An antibody Fv against an archaeal helix-turn-helix protein

The binder covers a surface made of short strands, an adjoining helical face rich in arginine, and a loop near the end of the chain. It belongs to a helix-turn-helix type 11 domain-containing protein from Nitrososphaerota, and the sequence used here may be a single domain of that protein.

Target sequence: MVYVWIFRRFPEGNIDPRQLRILLFLKNNGPHTSGEIARTLGYSAKYTRRALQFLRRIGAVDVYLKPRRGLEDFE

Starting design: VH: QVQLVQSGAEVKKPGASVKVSCKASGYTFTDYVISWVRQAPGQGLEWMGWIVSYNGETSYNQKLQGRVTMTTDTSTSTAYMELRSLRSDDTAVYYCARSPYYMINLFDYWGQGTLVTVSS VL: DIVMTQSPDSLAVSLGERATINCKSSQSLLNEELDENLVTWYQQKPGQPPKLLIYWNSTRESGVPDRFSGSGSGTDFTLTISSLQAEDVAVYYCQSALRTPYTFGQGTKLEIK

Folding the sequences together gives this model.
Amino acid sequence: MVYVWIFRRFPEGNIDPRQLRILLFLKNNGPHTSGEIARTLGYSAKYTRRALQFLRRIGAVDVYLKPRRGLEDFE
Amino acid sequence: QVQLVQSGAEVKKPGASVKVSCKASGYTFTDYVISWVRQAPGQGLEWMGWIVSYNGETSYNQKLQGRVTMTTDTSTSTAYMELRSLRSDDTAVYYCARSPYYMINLFDYWGQGTLVTVSS
Amino acid sequence: DIVMTQSPDSLAVSLGERATINCKSSQSLLNEELDENLVTWYQQKPGQPPKLLIYWNSTRESGVPDRFSGSGSGTDFTLTISSLQAEDVAVYYCQSALRTPYTFGQGTKLEIK
Repeated sequence: MVYVWIFRRFPEGNIDPRQLRILLFLKNNGPHTSGEIARTLGYSAKYTRRALQFLRRIGAVDVYLKPRRGLEDFE
Repeated sequence: QVQLVQSGAEVKKPGASVKVSCKASGYTFTDYVISWVRQAPGQGLEWMGWIVSYNGETSYNQKLQGRVTMTTDTSTSTAYMELRSLRSDDTAVYYCARSPYYMINLFDYWGQGTLVTVSS
Repeated sequence: DIVMTQSPDSLAVSLGERATINCKSSQSLLNEELDENLVTWYQQKPGQPPKLLIYWNSTRESGVPDRFSGSGSGTDFTLTISSLQAEDVAVYYCQSALRTPYTFGQGTKLEIK
């Protein structure tokens, strides 16, 4: 079981530059785990999760809980 | 209308096996996970495991691992649960329930239940 | 395994009054990836299968009336029915959805006083 974060839309309001970078990463690279995002962008795991949680609350990303195998099959 | 229709009640002797079916309709079967949950008479609920409809991946409750096998037949949109080496404390109503593939820990629709009675 | 303990085992409440059912988990149900408590509530009427009411602690399933609400955090959770209706007579179960095996409370039987 793994949580996978997915781009949905750009928010209408302002977000900080690191939140925007996370959002753009997902838009350009497709669904990823918070750990993958954190490692790729050089952010802490905790900050990355909190940024993703905020982005979800404002509707910019979604999160899925998927079986480990076949994660990319249902996009 | 989403429906999960289960096979009828069964009476078994200790040591036998039972196979319960769960036929799904009203949705795309392969987009969901099927869980099995049992309820002994007058008792609470026990999760038995789940099967991913599209690829057959399973996860079993370790209390039952070795005695339970879950399968699907996507051509008939049907899930199956087989419990082997039955004991009297396996007497229960057995439910199938579905979960969206994007939230597999959420059981949004349940079958009507199948009573399995194990007695000498 | 996560142990889910409900209280009371049964209660009787007058029509139109508030019913409160408590659930305690043996460990925190907070999922840090989501910042959500992964507790689920089900209703089971006599002779029927369970019905999903509330997930992620406080999110009502579609078609569930506003009188049902979930609250709490960590290890302590509450299902509240703000104004009891006759159709709410049932056994209610809390469930850990944090990780497998998914475990249920022993149930709380709700009756009309």

Residues are numbered sequentially along each chain, without an antibody numbering scheme. Binder residues carry the prefix VH or VL. All structures here are computer models, and every effect on binding is predicted from them, with nothing measured.

At the start, CDR-H3 lies along target residues Tyr64 to Pro67, and CDR-H2 reaches Met1, Pro67 and Arg69. CDR-L1 spans the target's strand residues Tyr3, Trp5 and Val63 and the helical face around Gln53. Each variant is made from the working design, the best so far, and compared with it.

The first replacement is VH Tyr32His in CDR-H1, where the tyrosine has no steady contact with the target. The variant comes out ahead in the prediction and becomes the working design. The histidine makes no steady contact either, but elsewhere VH Tyr101 gains a backbone hydrogen bond to target Lys66, VH Met103 packs against Tyr64, and VL Trp56 meets Arg56. Any benefit is probably indirect, perhaps a shift in how the neighbouring loops sit.

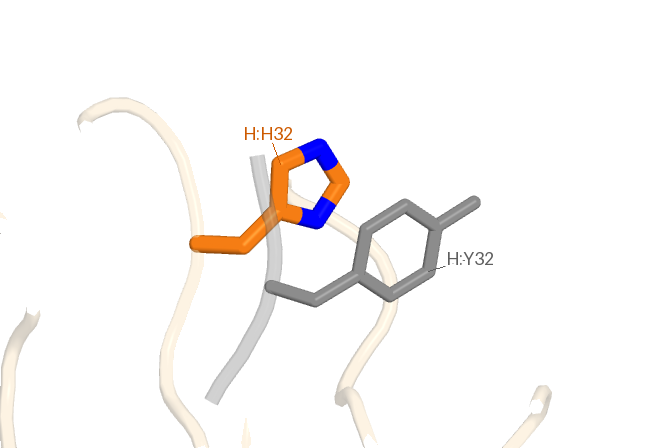
VH Tyr32His, with the old side chain in gray and the new one in orange; target residues, blue in these close-ups, are too distant to appear here. In every panel, a dashed line is a polar contact in that particular model; the text follows the consensus of the predictions, so the two can differ.

VL Tyr102Glu changes a CDR-L3 residue that only grazes target Met1. The replacement is predicted to be severely damaging. The glutamate has no steady target contact, and packing is lost between VH Met103 and target Tyr64, VH Ile104 and Pro67, and VL Trp56 and Val63. The ring may support the surrounding binder loops in a way that a smaller, charged side chain cannot.

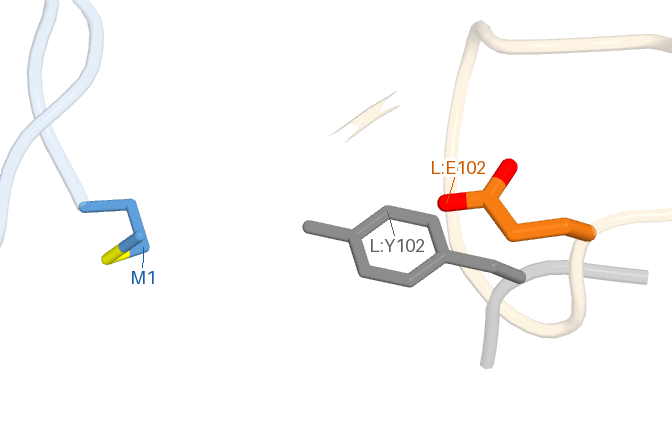
VL Tyr102Glu beside target Met1.

In CDR-H3, VH Asn105 rests against target Leu65, and VH Asn105Leu makes it hydrophobic. This variant falls behind in the prediction. The leucine only brushes target Tyr3 and Leu65, while VH Tyr101 loses its backbone hydrogen bond and VH Met103 comes away from Tyr64 and Leu65. Although leucine might seem a natural partner for leucine, the asparagine appears better suited to holding the loop in shape.

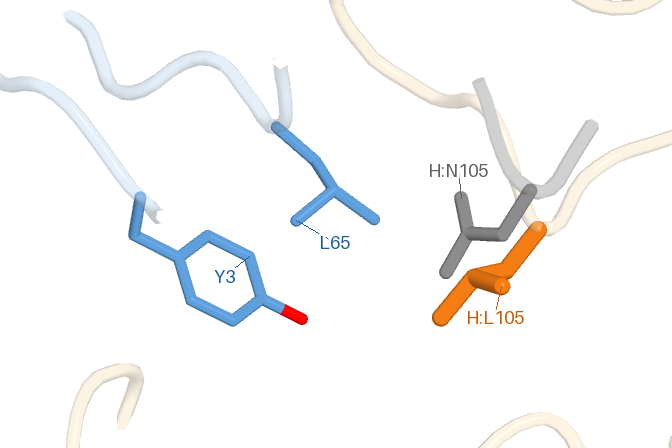
VH Asn105Leu with target Tyr3 and Leu65.

The next variant combines VH Asn105Leu with VL Glu36Trp. The asparagine contacts target Leu65, and the CDR-L1 glutamate packs against Arg56 and forms a salt bridge with it. The pair comes out far behind in the prediction. The model cannot place this binder reliably, so no new contacts can be described. The setback exceeds that of the leucine alone, which suggests a further cost from trading the salt bridge for a bulky ring, though the tryptophan is not tested by itself.

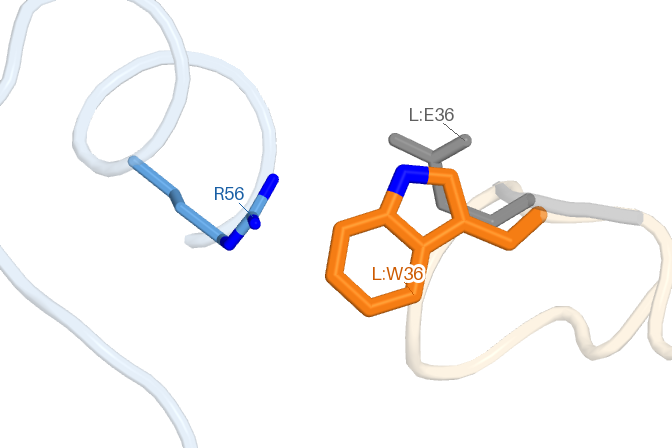
VL Glu36Trp with target Arg56.

VL Leu34Val shortens a CDR-L1 side chain lying on target Tyr3, Trp5 and Val63. The prediction finds this advantageous, and the valine joins the working design. It touches the same residues, so the contacts do not explain the gain. A compact, beta-branched side chain may fit this hydrophobic patch with less strain.

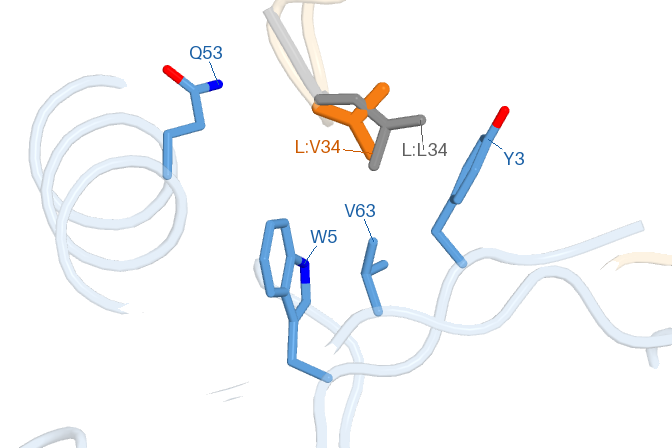
VL Leu34Val among target Tyr3, Trp5, Gln53 and Val63.

Next door, VL Asp35Gly removes a side chain that packs against target Gln53 in the working design. The variant is predicted to be tolerated, with no clear gain, and is not kept. Glycine retains only a faint contact with Gln53, so this packing seems to contribute little.

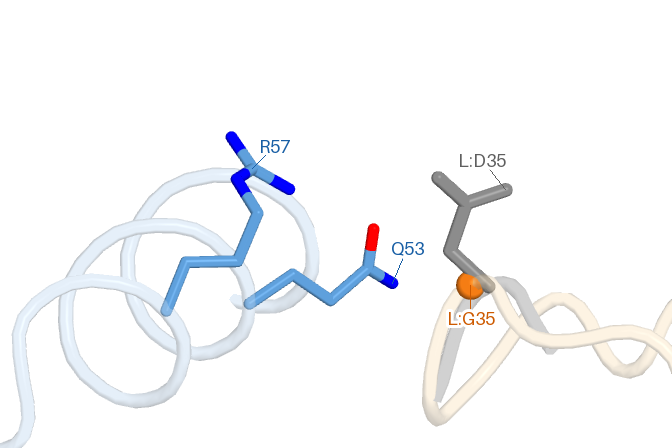
VL Asp35Gly near target Gln53 and Arg57.

VH Ile104Pro alters a CDR-H3 residue that packs against target Met1, Leu65, Lys66 and Pro67 and shares a main-chain hydrogen bond with Leu65. The predicted damage is large. Proline still touches Met1 and Leu65, but the other contacts and the hydrogen bond disappear, and VH Met103 also loses Leu65. Proline has no amide hydrogen to donate and restricts the backbone, both likely obstacles to pairing with the target strand.

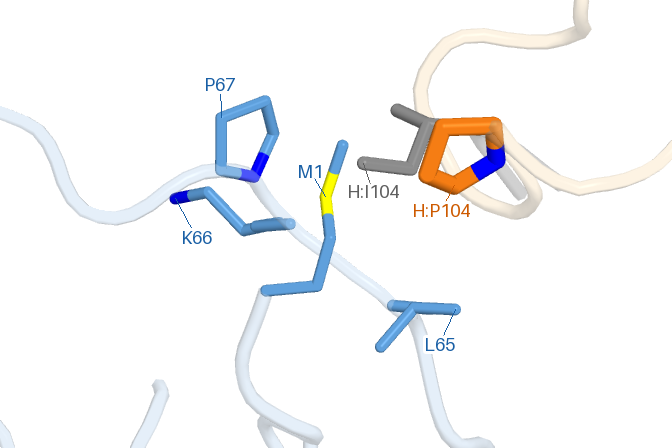
VH Ile104Pro with target Met1, Leu65, Lys66 and Pro67.

VH Asp31Ser and VH Tyr54Arg are made together. The CDR-H1 aspartate has no steady target contact, while the CDR-H2 tyrosine hydrogen-bonds to the backbone of target Arg69 and Gly70 and packs on Gly70. The prediction puts this variant ahead, and both replacements are carried forward. The arginine keeps the bond to Gly70 and adds a salt bridge with target Asp73, and the serine lightly touches Leu71 and Asp73. VH Val52 now packs against Leu71, and VH Glu57 pairs with Arg69. Adding a positive charge and removing a negative one plausibly suits the target's acidic tail, but neither replacement can be credited alone.

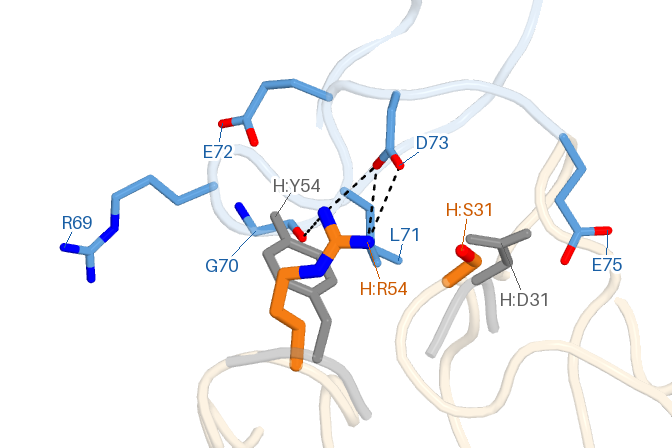
VH Tyr54Arg and VH Asp31Ser beside target Arg69, Gly70, Leu71, Glu72, Asp73 and Glu75.

In CDR-H1, VH Thr28Asp is paired with VH Ser31Thr. The original threonine has no steady target contact, and the serine skims target Leu71 and Asp73. The variant is level with the working design in the prediction and is set aside. VH Asp28 makes no steady contact, and VH Thr31 just reaches Leu71. VL Glu33 gains packing on target Trp5, while the salt bridges from VH Glu57 to Arg69 and from VL Asp35 to Arg57 drop out. Both edited positions seem peripheral.

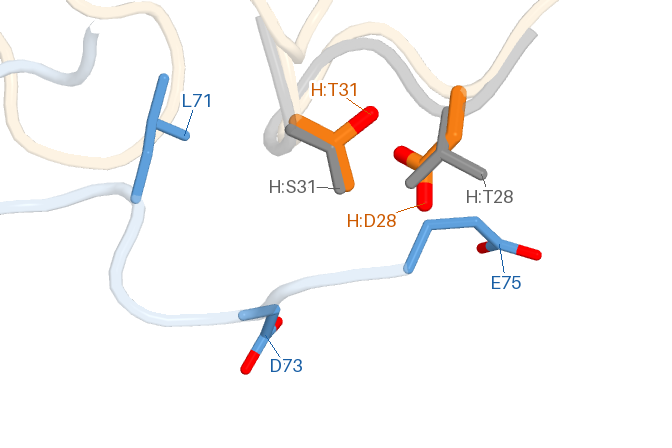
VH Ser31Thr and VH Thr28Asp near target Leu71, Asp73 and Glu75.

VH Ser31Asp returns the aspartate to that light contact with target Leu71 and Asp73. It comes with VH Tyr101Trp, at a CDR-H3 residue that packs on target Tyr64 and Glu75 and makes a backbone hydrogen bond to Lys66. Together they are predicted to be tolerated, and the working design stays. The aspartate grazes Leu71, and the tryptophan keeps only the Tyr64 contact. Unless these replacements offset each other, this hints that VH Arg54 matters more than VH Ser31 to the earlier gain.

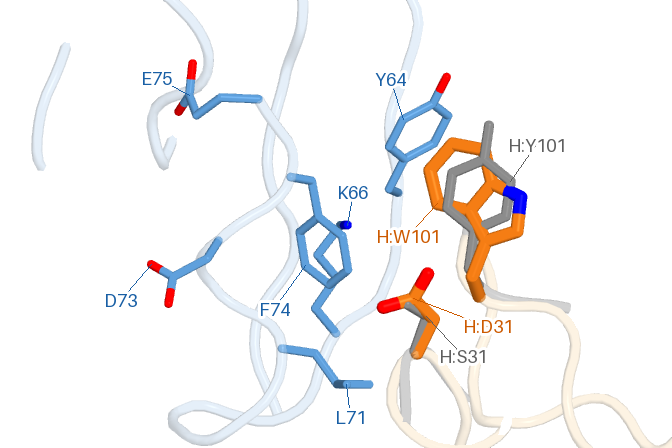
VH Tyr101Trp and VH Ser31Asp with target Tyr64, Lys66, Leu71, Asp73, Phe74 and Glu75.

VH Tyr101Phe removes just the hydroxyl from the same residue, which engages target Tyr64, Lys66 and Glu75. The prediction is essentially unchanged, so tyrosine remains. Phenylalanine preserves those interactions and adds packing against Lys66 and Phe74. The hydroxyl looks dispensable, and the contact with Tyr64 is common to every ring tried here.

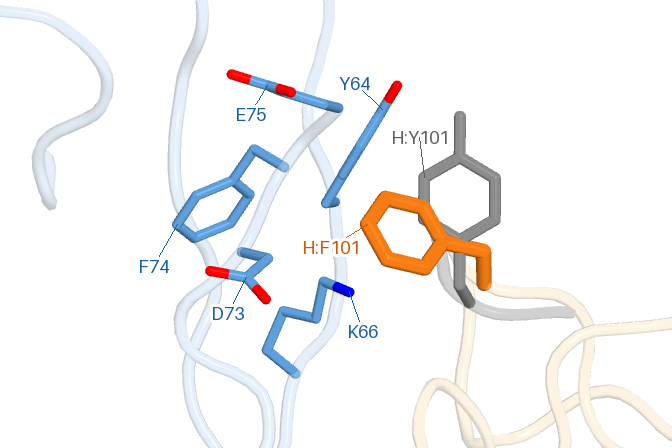
VH Tyr101Phe with target Tyr64, Lys66, Asp73, Phe74 and Glu75.

VH His32Tyr reverses the first replacement, at a histidine that now brushes target Leu71. The variant comes out neither ahead nor behind in the prediction, and histidine is retained. Tyrosine makes the same slight contact. The earlier advantage of histidine may therefore depend on the surrounding sequence.

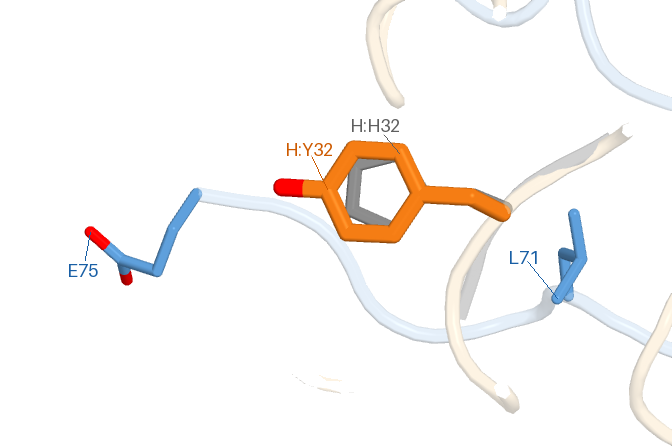
VH His32Tyr near target Leu71 and Glu75.

VH Thr28Glu, at a position without steady target contact, is combined with VL Glu33Leu. This CDR-L1 glutamate packs against target Tyr3 and Arg49, hydrogen-bonds to Trp5 and Ser34, and binds Gln53 through its backbone. The combination is predicted to be heavily damaging. Leucine keeps the Arg49 contact and the backbone bond but loses Tyr3, Trp5 and Ser34. VH Glu28 has no steady partner, and the bridge from VH Glu57 to target Arg69 is absent. The lost carboxylate is the likelier cause, since leucine's side chain cannot accept hydrogen bonds and an earlier variant tolerates an acid at VH 28, but the replacements are not separated.

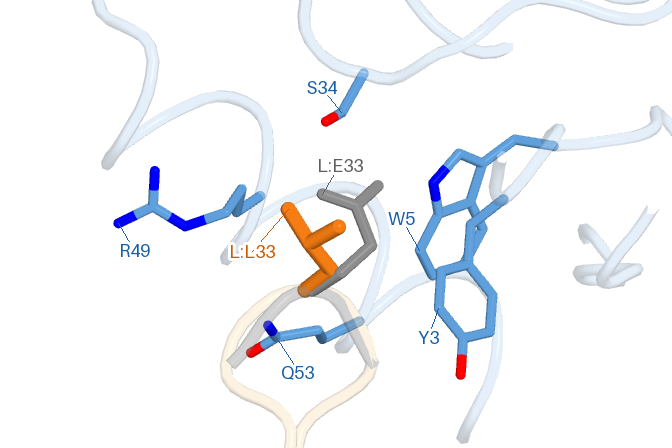
VL Glu33Leu with target Tyr3, Trp5, Ser34, Arg49 and Gln53.

VH Tyr102Trp enlarges a CDR-H3 ring that lies on target Tyr64, at a residue whose main chain hydrogen-bonds to that of Leu65. Predicted binding is about the same, and the replacement is not adopted. Tryptophan keeps both interactions. VL Glu33 gains packing on target Trp5, and VH Glu57 loses its bridge to Arg69. Either ring apparently serves while the backbone pairing holds.

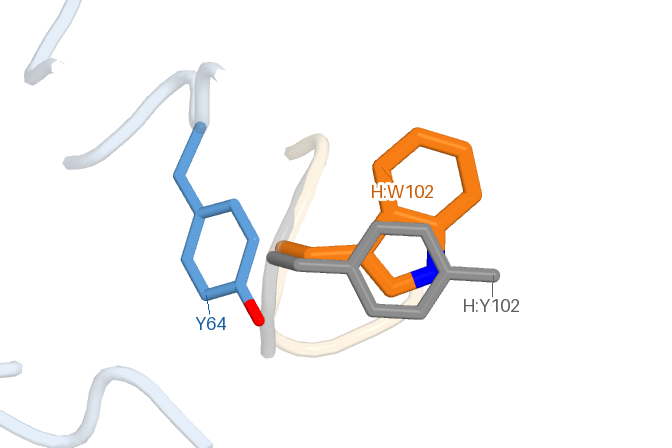
VH Tyr102Trp against target Tyr64.

VL Glu32His changes a CDR-L1 residue whose contact is a backbone hydrogen bond to target Gln53. It is predicted to be tolerated without benefit, leaving the working design as it is. Histidine makes the same bond, as expected for an interaction that needs no particular side chain. The bridge from VH Glu57 to target Arg69 again disappears, apparently at little cost.

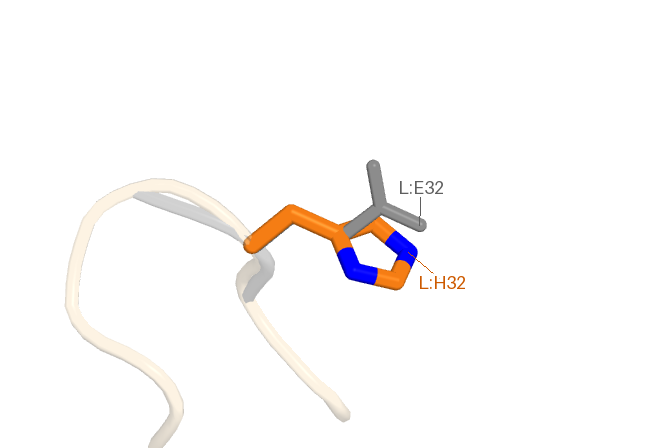
VL Glu32His, with no target residue near enough to be drawn.

The best design overall carries VH Asp31Ser, VH Tyr32His, VH Tyr54Arg and VL Leu34Val. It comes out far ahead of the starting design in the prediction, and its interface is modelled with confidence.

Final design: VH: QVQLVQSGAEVKKPGASVKVSCKASGYTFTSHVISWVRQAPGQGLEWMGWIVSRNGETSYNQKLQGRVTMTTDTSTSTAYMELRSLRSDDTAVYYCARSPYYMINLFDYWGQGTLVTVSS VL: DIVMTQSPDSLAVSLGERATINCKSSQSLLNEEVDENLVTWYQQKPGQPPKLLIYWNSTRESGVPDRFSGSGSGTDFTLTISSLQAEDVAVYYCQSALRTPYTFGQGTKLEIK

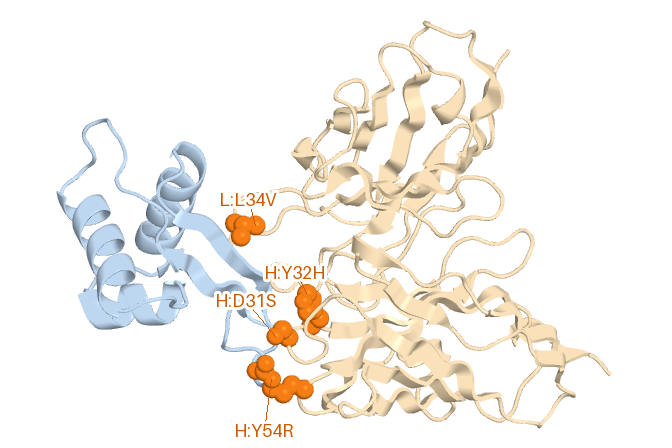
The whole final complex, with the target in pale blue, the binder in pale orange and the side chains that differ from the start as orange spheres.

Against this target, the predictions favor a CDR-H3 whose backbone pairs with target Leu65 through VH 102 and VH 104. They favor isoleucine at VH 104 and asparagine at VH 105, and accept more than one aromatic side chain at VH 101 and VH 102 beside target Tyr64. In CDR-L1 they favor a compact valine at VL 34 on the target's Tyr3, Trp5 and Val63 patch. On evidence from combined replacements, they also favor glutamate at VL 33 for target Trp5 and Ser34, glutamate at VL 36 for Arg56, and arginine at VH 54 for Asp73.

VH 28, VH 31, VL 32 and VL 35 appear more permissive, and the salt bridge to target Arg69 looks optional. The predictions argue against proline at VH 104, leucine at VH 105, and hydrophobic substitutes for the glutamates at VL 33 and VL 36. They also argue against glutamate in place of VL Tyr102, whose ring seems to matter even though it hardly reaches the target.